# Mutational analysis of a minibinder against antitoxin HicB

The binder covered a surface of the Hyphomicrobiales antitoxin HicB made up of β-strands, their adjoining loops and a neighbouring helix. Exposed nonpolar side chains lay on the strands, with acidic residues nearby and arginines along the helix.

Target sequence: MMQSYPIRLTPDDNGTLLATAPDIPEVATFGDDAAYAAAHAADAIVTALRGRIARREPVPPPSPVGDGPSAVLATSDALKIALYEAMRADGIGKAELARRLQCHLPQIDRLLDLNHESKLEALETALRAVGRAIDVSVILAA

Starting design, a helical minibinder of 77 residues: MKEIEKQLEKIKKIDEDLYKIGKNFVDPIQHSKSNLKRPEQLIKQLINFFKSLKNSDEYKDFIKELEKLLEKVKSKQ

All structures and effects on binding described here were computed rather than measured. Each trial mutated the working design, meaning the best one up to that point, and was compared with it.

## 1. E3K and P28I

Binder P28, in helix 2, rested against target F30, while E3 in helix 1 had no stable contact. Together, E3K and P28I were predicted to strengthen binding, and both were kept.

I28 reached target L18, A28, T29 and F30, whereas K3 stayed off the interface. Binder H31 gained a hydrogen bond to target N14, although binder N24 and L42 lost packing. Removing a proline, which lacks the backbone NH used in helical hydrogen bonds, may have seated the helix better.

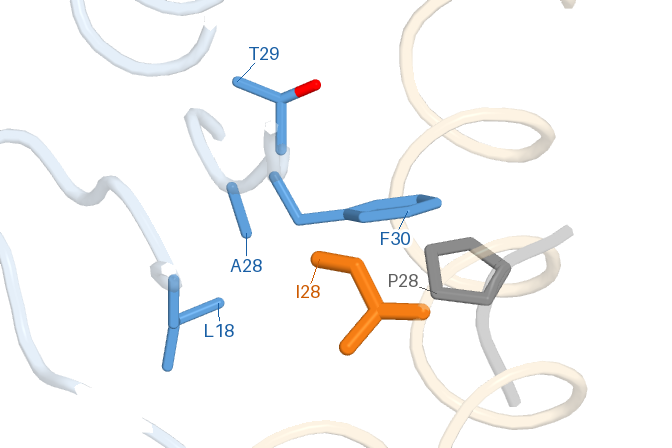
P28I beside target L18, A28, T29 and F30, with the old side chain gray, the new one orange and target residues blue. Here and below, any dashes link polar atoms that lie close in one sampled model; the text counts only contacts that most of the models share.

## 2. P39Q, S75A and K76L

Binder P39 in helix 3 and S75 and K76 in helix 4 made no lasting contact with the target. The three mutations were expected to enhance affinity and entered the working design.

The new residues also stayed clear of the target, but binder N35 gained a hydrogen bond to target D12. Glutamine and alanine suit helices better than proline and serine, so the benefit may have come through the binder's fold.

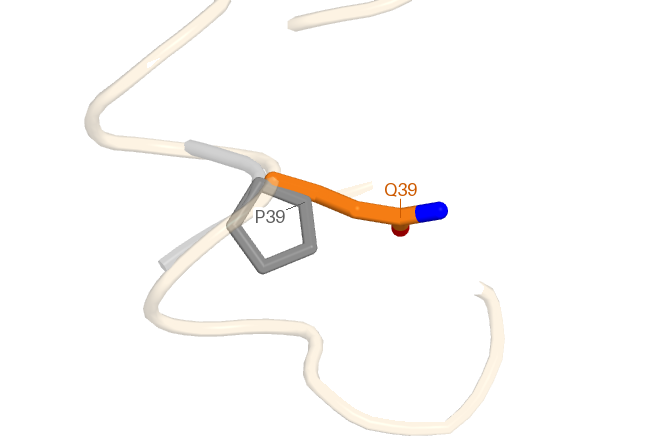
P39Q, with no target residue near enough to be drawn.

## 3. N48K and K72E

These mutations changed the charge at binder N48 in helix 3 and K72 in helix 4, neither of which engaged the target. Predicted binding was essentially unchanged, and the working design was retained.

K48 and E72 found no target partners either, which probably explained the indifference to charge.

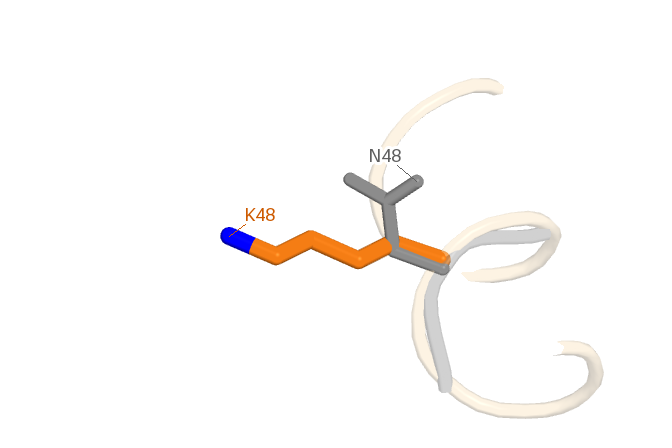
N48K, with no target residue within drawing distance.

## 4. S32F, R38M and Q41M

Binder S32 in helix 2 hydrogen-bonded to target D12. In helix 3, Q41 had no stable partner, while R38 formed a salt bridge with target D12, lay against D12 and L18, and hydrogen-bonded to T10 and the P11 backbone. The triple mutant was predicted to bind more weakly and was set aside.

F32 covered target D12, T16, L18 and F30, M38 met T10 and L18, and M41 grazed L18. Binder D17 lost its packing against target T47 and R50. The added nonpolar contact apparently did not repay covering an aspartate while removing its polar partners.

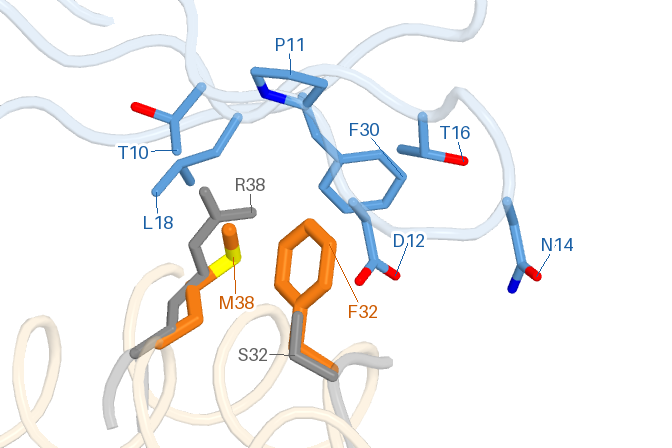
R38M and S32F among target T10, P11, D12, N14, T16, L18 and F30.

## 5. I21K, S32Q and R38I

Binder I21 in helix 2 lay against target E26, while S32 and R38 both bonded to target D12. These mutations were expected to reduce affinity sharply and were discarded.

The variant could not be placed reliably on the target, so its contacts were unknown. A partly buried charge at position 21 was a plausible cause, inseparable here from the changes around target D12.

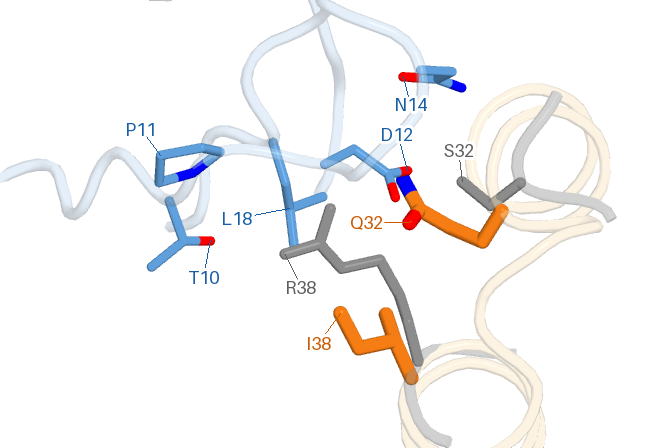
R38I and S32Q overlaid on the working design's pose, near target T10, P11, D12, N14 and L18.

## 6. Q30E and R38M

Binder Q30 in helix 2 had no regular target contact, whereas R38 engaged target T10, P11, D12 and L18. The pair was expected neither to help nor to hurt, and the working design stood.

M38 lost the polar bonds but still lay against target D12 and L18, and binder L42 regained contact with target L18. The salt bridge thus seemed dispensable when a long, flexible side chain preserved the packing.

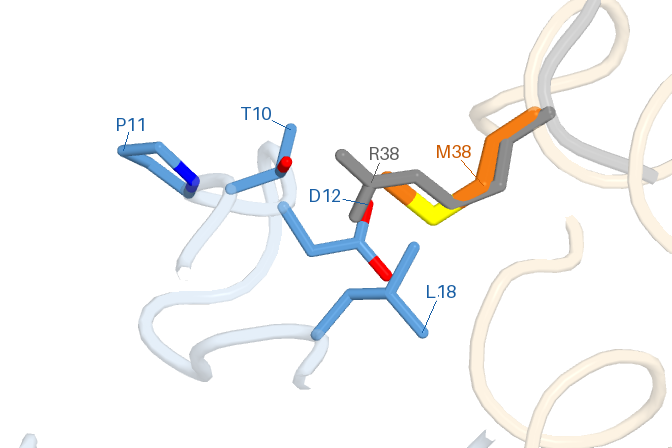
R38M beside target T10, P11, D12 and L18.

## 7. K20I and I28K

This trial exchanged two residues of binder helix 2: K20, which touched target T47, and I28, which sat over target L18, A28, T29 and F30. The exchange was predicted to weaken binding greatly and was not kept.

No dependable bound arrangement emerged. Lysine at position 28 would have pressed a charge against a largely nonpolar strand surface, a likely penalty, though K20I may have contributed.

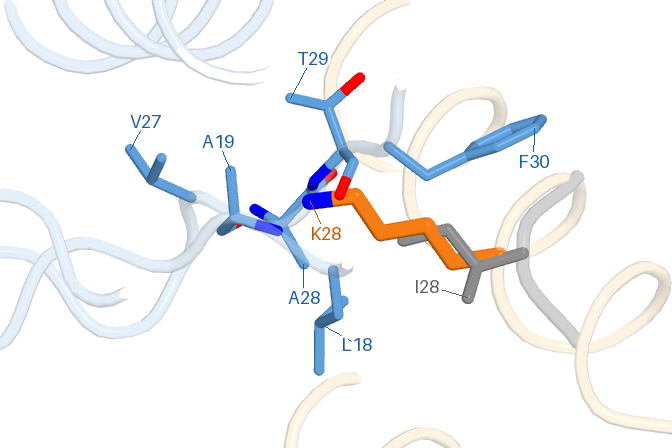
I28K overlaid on the working design's pose, near target L18, A28, T29 and F30.

## 8. L18F, K20L and F49Y

In helix 2, binder L18 grazed target R55 and K20 touched target T47; in helix 3, F49 lay against target E26. Weaker binding was predicted for the triple mutant, which was dropped.

F18 settled against target R55 and Y49 against P25 and E26, but L20 had no lasting partner. The binder shifted, and its D17 traded the salt bridge with target R50 for one with R55, losing its packing against T47 and R50. The larger aromatics may have drawn the binder from a better position.

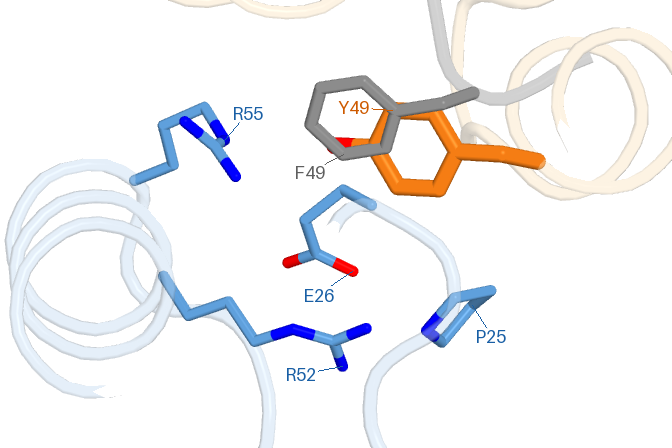
F49Y beside target P25, E26, R52 and R55.

## 9. I28L and R38I

Binder I28 spanned target L18, A28, T29 and F30, and R38 held the polar network around target D12. The two mutations were expected to hurt binding and were not adopted.

L28 reached only target A28 and F30, while I38 touched T10 and D12 without polar bonds. Binder D17 again switched from target R50 to R55. Short, branched isoleucine may have replaced arginine less well than methionine had, but the effect of I28L was not separated.

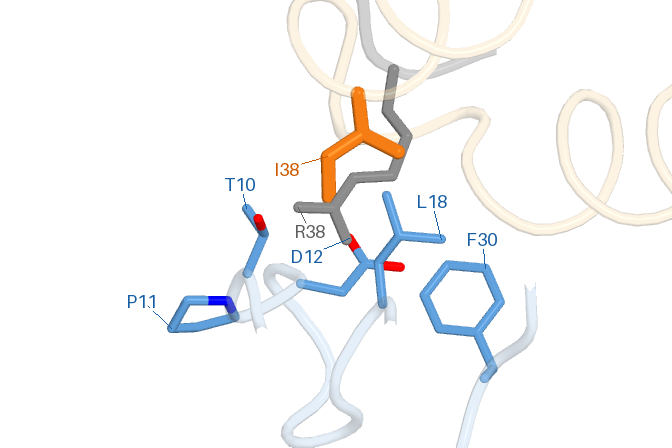
R38I beside target T10, P11, D12, L18 and F30.

## 10. S32F and R38M

Binder S32 and R38, both polar partners of target D12, were mutated as in trial 4, with Q41 left intact. The pair was predicted to weaken binding, so the working design was unchanged.

F32 again covered target D12, T16, L18 and F30, and M38 met T10 and L18. Binder H31 lost its backbone hydrogen bond to target N14. Because R38M had been tolerated in trial 6, S32F was the likelier cause, at least alongside methionine. Its ring may have crowded a site suited to a small polar group.

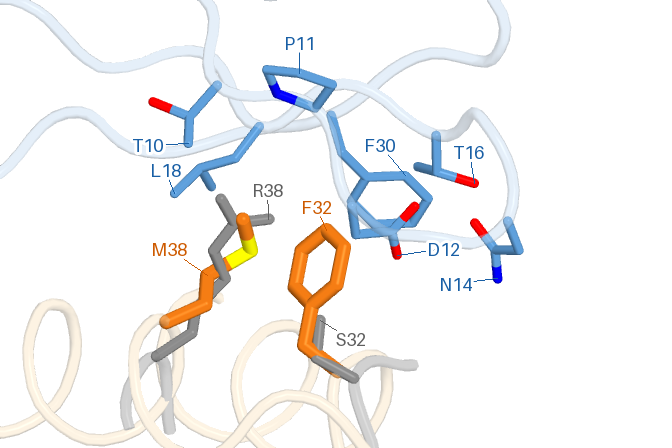
R38M and S32F with target T10, D12, N14, T16, L18 and F30.

## 11. I28A and H31N

Binder I28 lay across target L18, A28, T29 and F30. A helical turn away, H31 touched target F30 and hydrogen-bonded to N14. The double mutant was predicted to bind more tightly and became the working design.

Binder A28 only brushed the strands, but N31 kept the histidine's contacts and added a hydrogen bond to target T16. Binder R38 and L42 gained packing against target T10 and L18 respectively, while binder N35 lost its bond to D12. Smaller side chains may have let the helix settle where the asparagine amide could bond well, although neither mutation was tested alone.

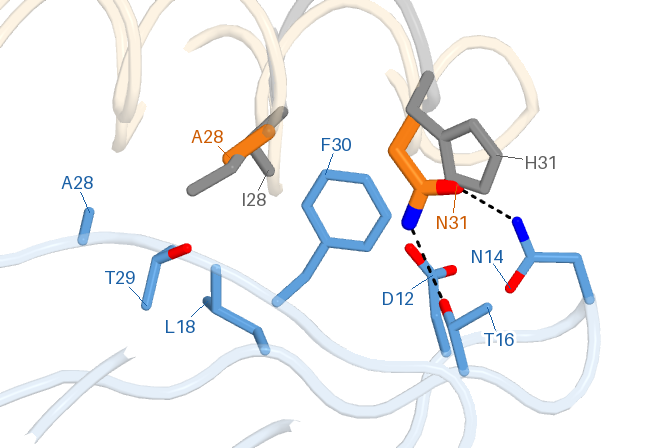
H31N and I28A among target D12, N14, T16, L18, A28, T29 and F30.

## 12. F25D and F49K

Binder F25 in helix 2 covered target E26, V27 and A28, and F49 met target E26 from helix 3. Replacing both with charged residues was expected to reduce affinity severely, and the variant was rejected.

No reliable model of the complex resulted. Although lysine could in principle pair with target E26, losing both rings probably removed packing against the target and perhaps between the binder's own helices.

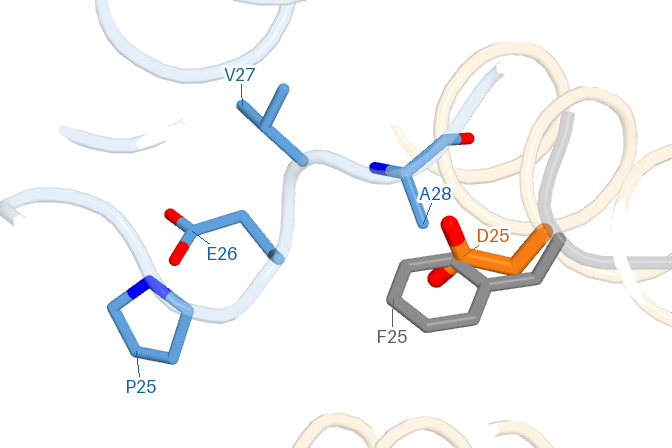
F25D overlaid on the working design's pose, near target P25, E26, V27 and A28.

## 13. I21Y and Q45A

Binder I21 contacted target E26, and Q45 in helix 3 hydrogen-bonded to the backbone of target P25. This variant was predicted to bind far more weakly and was not carried forward.

Its position on the target was too uncertain to assign contacts. Tyrosine may have been too large for the space at position 21, and an alanine side chain could not supply the hydrogen bond.

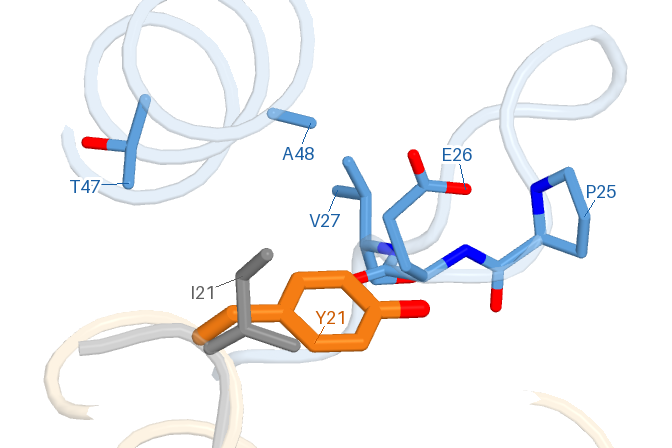
I21Y overlaid on the working design's pose, near target P25, E26, V27, T47 and A48.

## 14. N24L and D27W

In helix 2 of the working design, N24 rested on target T29 and D27 lightly touched target F30. The mutations were expected to reduce affinity and were left out.

L24 met target A44, and W27 lay against F30 and H40. Binder I21 gained contact with target T47 and A48, and F25 formed a backbone hydrogen bond with target A28. However, binder N31 lost its bonds to target N14 and T16, suggesting that these outweighed the new contacts.

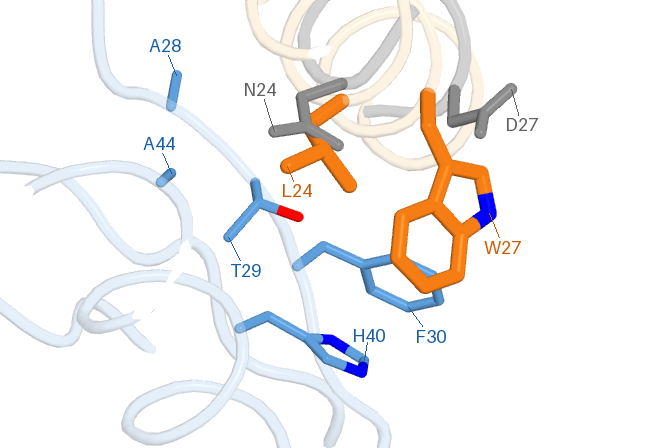
N24L and D27W beside target A28, T29, F30, H40 and A44.

## 15. I21E, R38E and F49W

Binder I21 and F49 both lay against target E26, while R38 paired with target D12 and contacted T10, P11 and L18. Much weaker binding was predicted, and none of the mutations was kept.

The variant had no trustworthy placement. Glutamates facing target E26 and D12 would probably have been repelled, and the role of tryptophan remained unresolved.

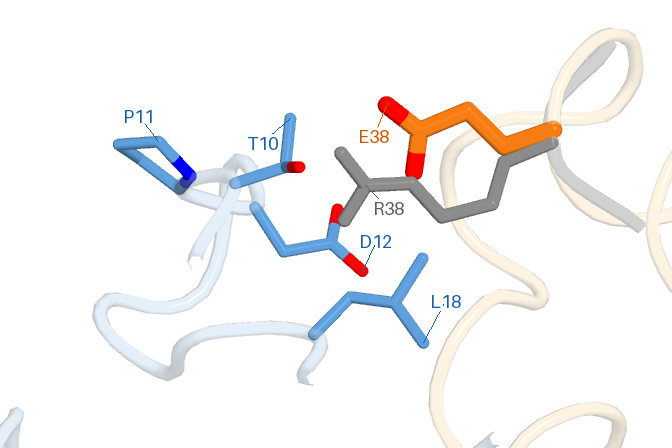
R38E overlaid on the working design's pose, near target T10, P11, D12 and L18.

## 16. F25E and R38T

Binder F25 lay over target E26, V27 and A28, and R38 reached target T10, P11, D12 and L18. This combination was expected to hurt binding and was set aside.

E25 still touched target E26 and A28 but no longer V27, and T38 only skimmed target L18. Binder I21 gained contact with target A48. Thinner packing at both mutated sites, with an acid beside target E26, likely accounted for the loss.

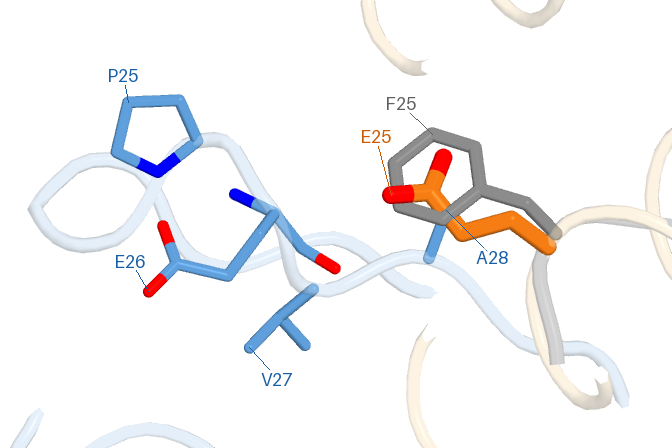
F25E beside target P25, E26, V27 and A28.

## 17. A28M and R38H

Binder A28 brushed target L18, T29 and F30, while R38 bonded to target D12 and the P11 backbone. The mutations were predicted to weaken binding substantially and were discarded.

M28 pressed against target A28, T29 and F30, and H38 touched D12 and L18 without polar bonds. The binder moved, gaining contacts with target R55 and R56 but separating its D17 from target T47 and R50. A longer residue at 28 and a shorter, stiffer one at 38 may together have tilted it.

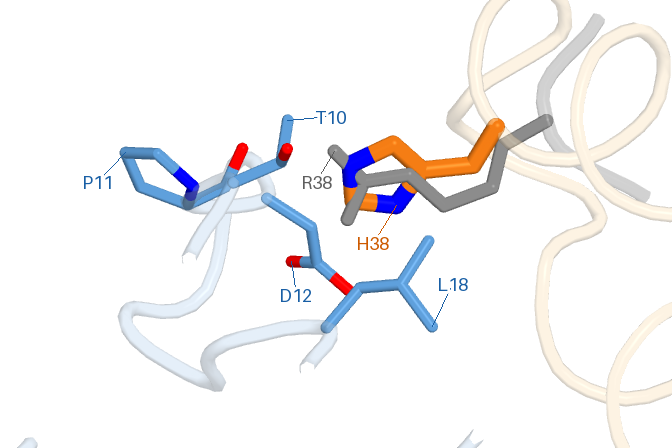
R38H beside target T10, P11, D12 and L18.

## 18. D17Y, Q45W and L53E

Binder D17 in helix 2 sat against target T47, R50 and G51 and formed a salt bridge with R50. Q45 bonded to the target P25 backbone, and L53, in a binder loop, rested on target R55. Affinity was expected to fall steeply, and the variant was dropped.

Y17 retained only target G51, W45 lay against P25 and E26 without the hydrogen bond, and E53 scarcely reached R55. Aromatic bulk apparently could not replace specific polar bonds, and glutamate near an arginine did not ensure a salt bridge.

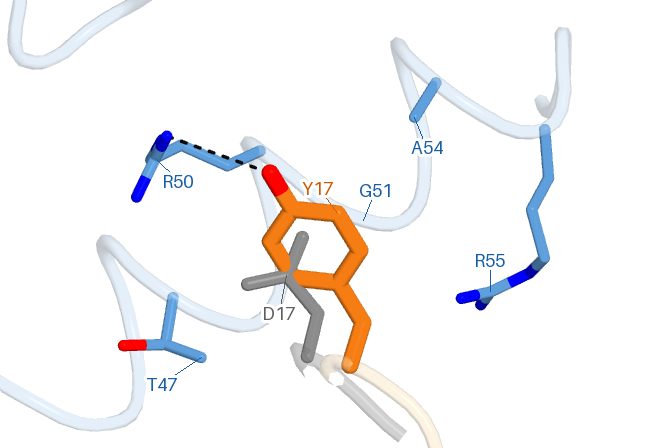
D17Y beside target T47, R50, G51, A54 and R55.

## 19. L18F and I21K

Binder L18 made glancing contact with target R55, and I21 lay against target E26. The double mutant was predicted to bind much more weakly and was not retained.

No bound position could be assigned with confidence. The same had happened whenever position 21 was mutated, which suggested a need for a compact nonpolar residue there, although other mutations were always present.

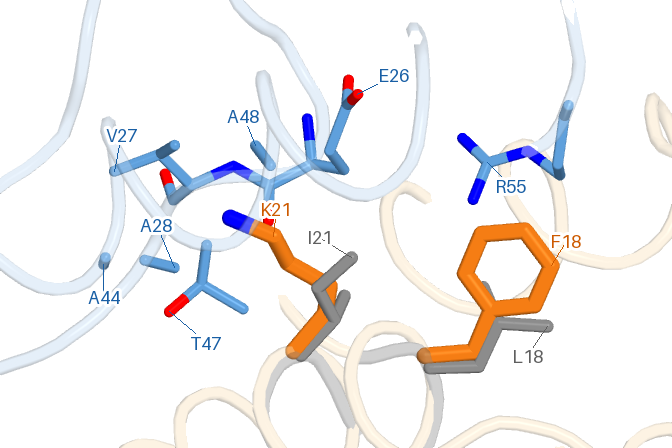
I21K and L18F overlaid on the working design's pose, near target E26, V27, A28, A44, T47, A48 and R55.

## Final design

The best design came from trial 11 and was predicted to bind far more tightly than the starting design. It carried E3K, P28A (by way of isoleucine), H31N, P39Q, S75A and K76L.

Final sequence: MKKIEKQLEKIKKIDEDLYKIGKNFVDAIQNSKSNLKRQEQLIKQLINFFKSLKNSDEYKDFIKELEKLLEKVKALQ

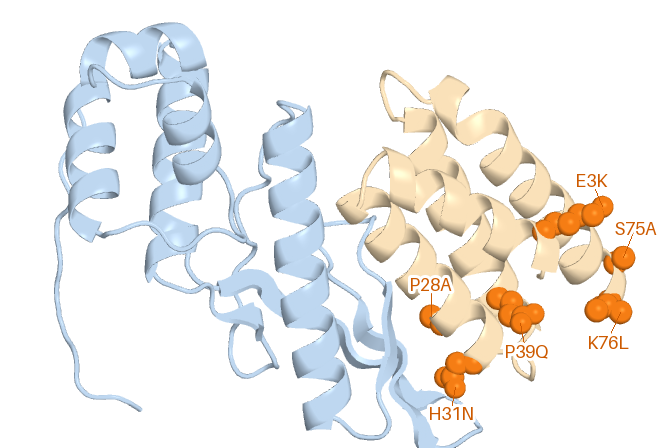
The final complex, with the target pale blue, the binder pale orange and side chains that differ from the start as orange spheres.

## What the target favored in a binder

The predictions favored a nonpolar centre with polar anchors on either side, presented mainly by binder helices 2 and 3. At the centre, a compact hydrophobic I21 and the aromatic F25 and F49 gathered around target E26, with Q45 bonding to the target P25 backbone. On the target helix, an acidic binder D17 paired with R50, while binder K20 and L53 rested on target T47 and R55.

At the other end, small polar residues were preferred: binder N31 for target N14 and T16, and S32 for target D12. Position 38 suited a long, flexible side chain reaching target D12 and L18, with methionine about as good as arginine. Position 28 did best as alanine alongside N31, and both mutation sets that removed a helical proline were favored.

Because mutations came in groups, these preferences remained inferences. The predictions argued against charge at binder positions 21, 25 and 28, large rings at 17, 21 and 32, and short or acidic residues at 38. They also disfavored extra packing gained at the expense of the bonds to target N14, T16 or R50.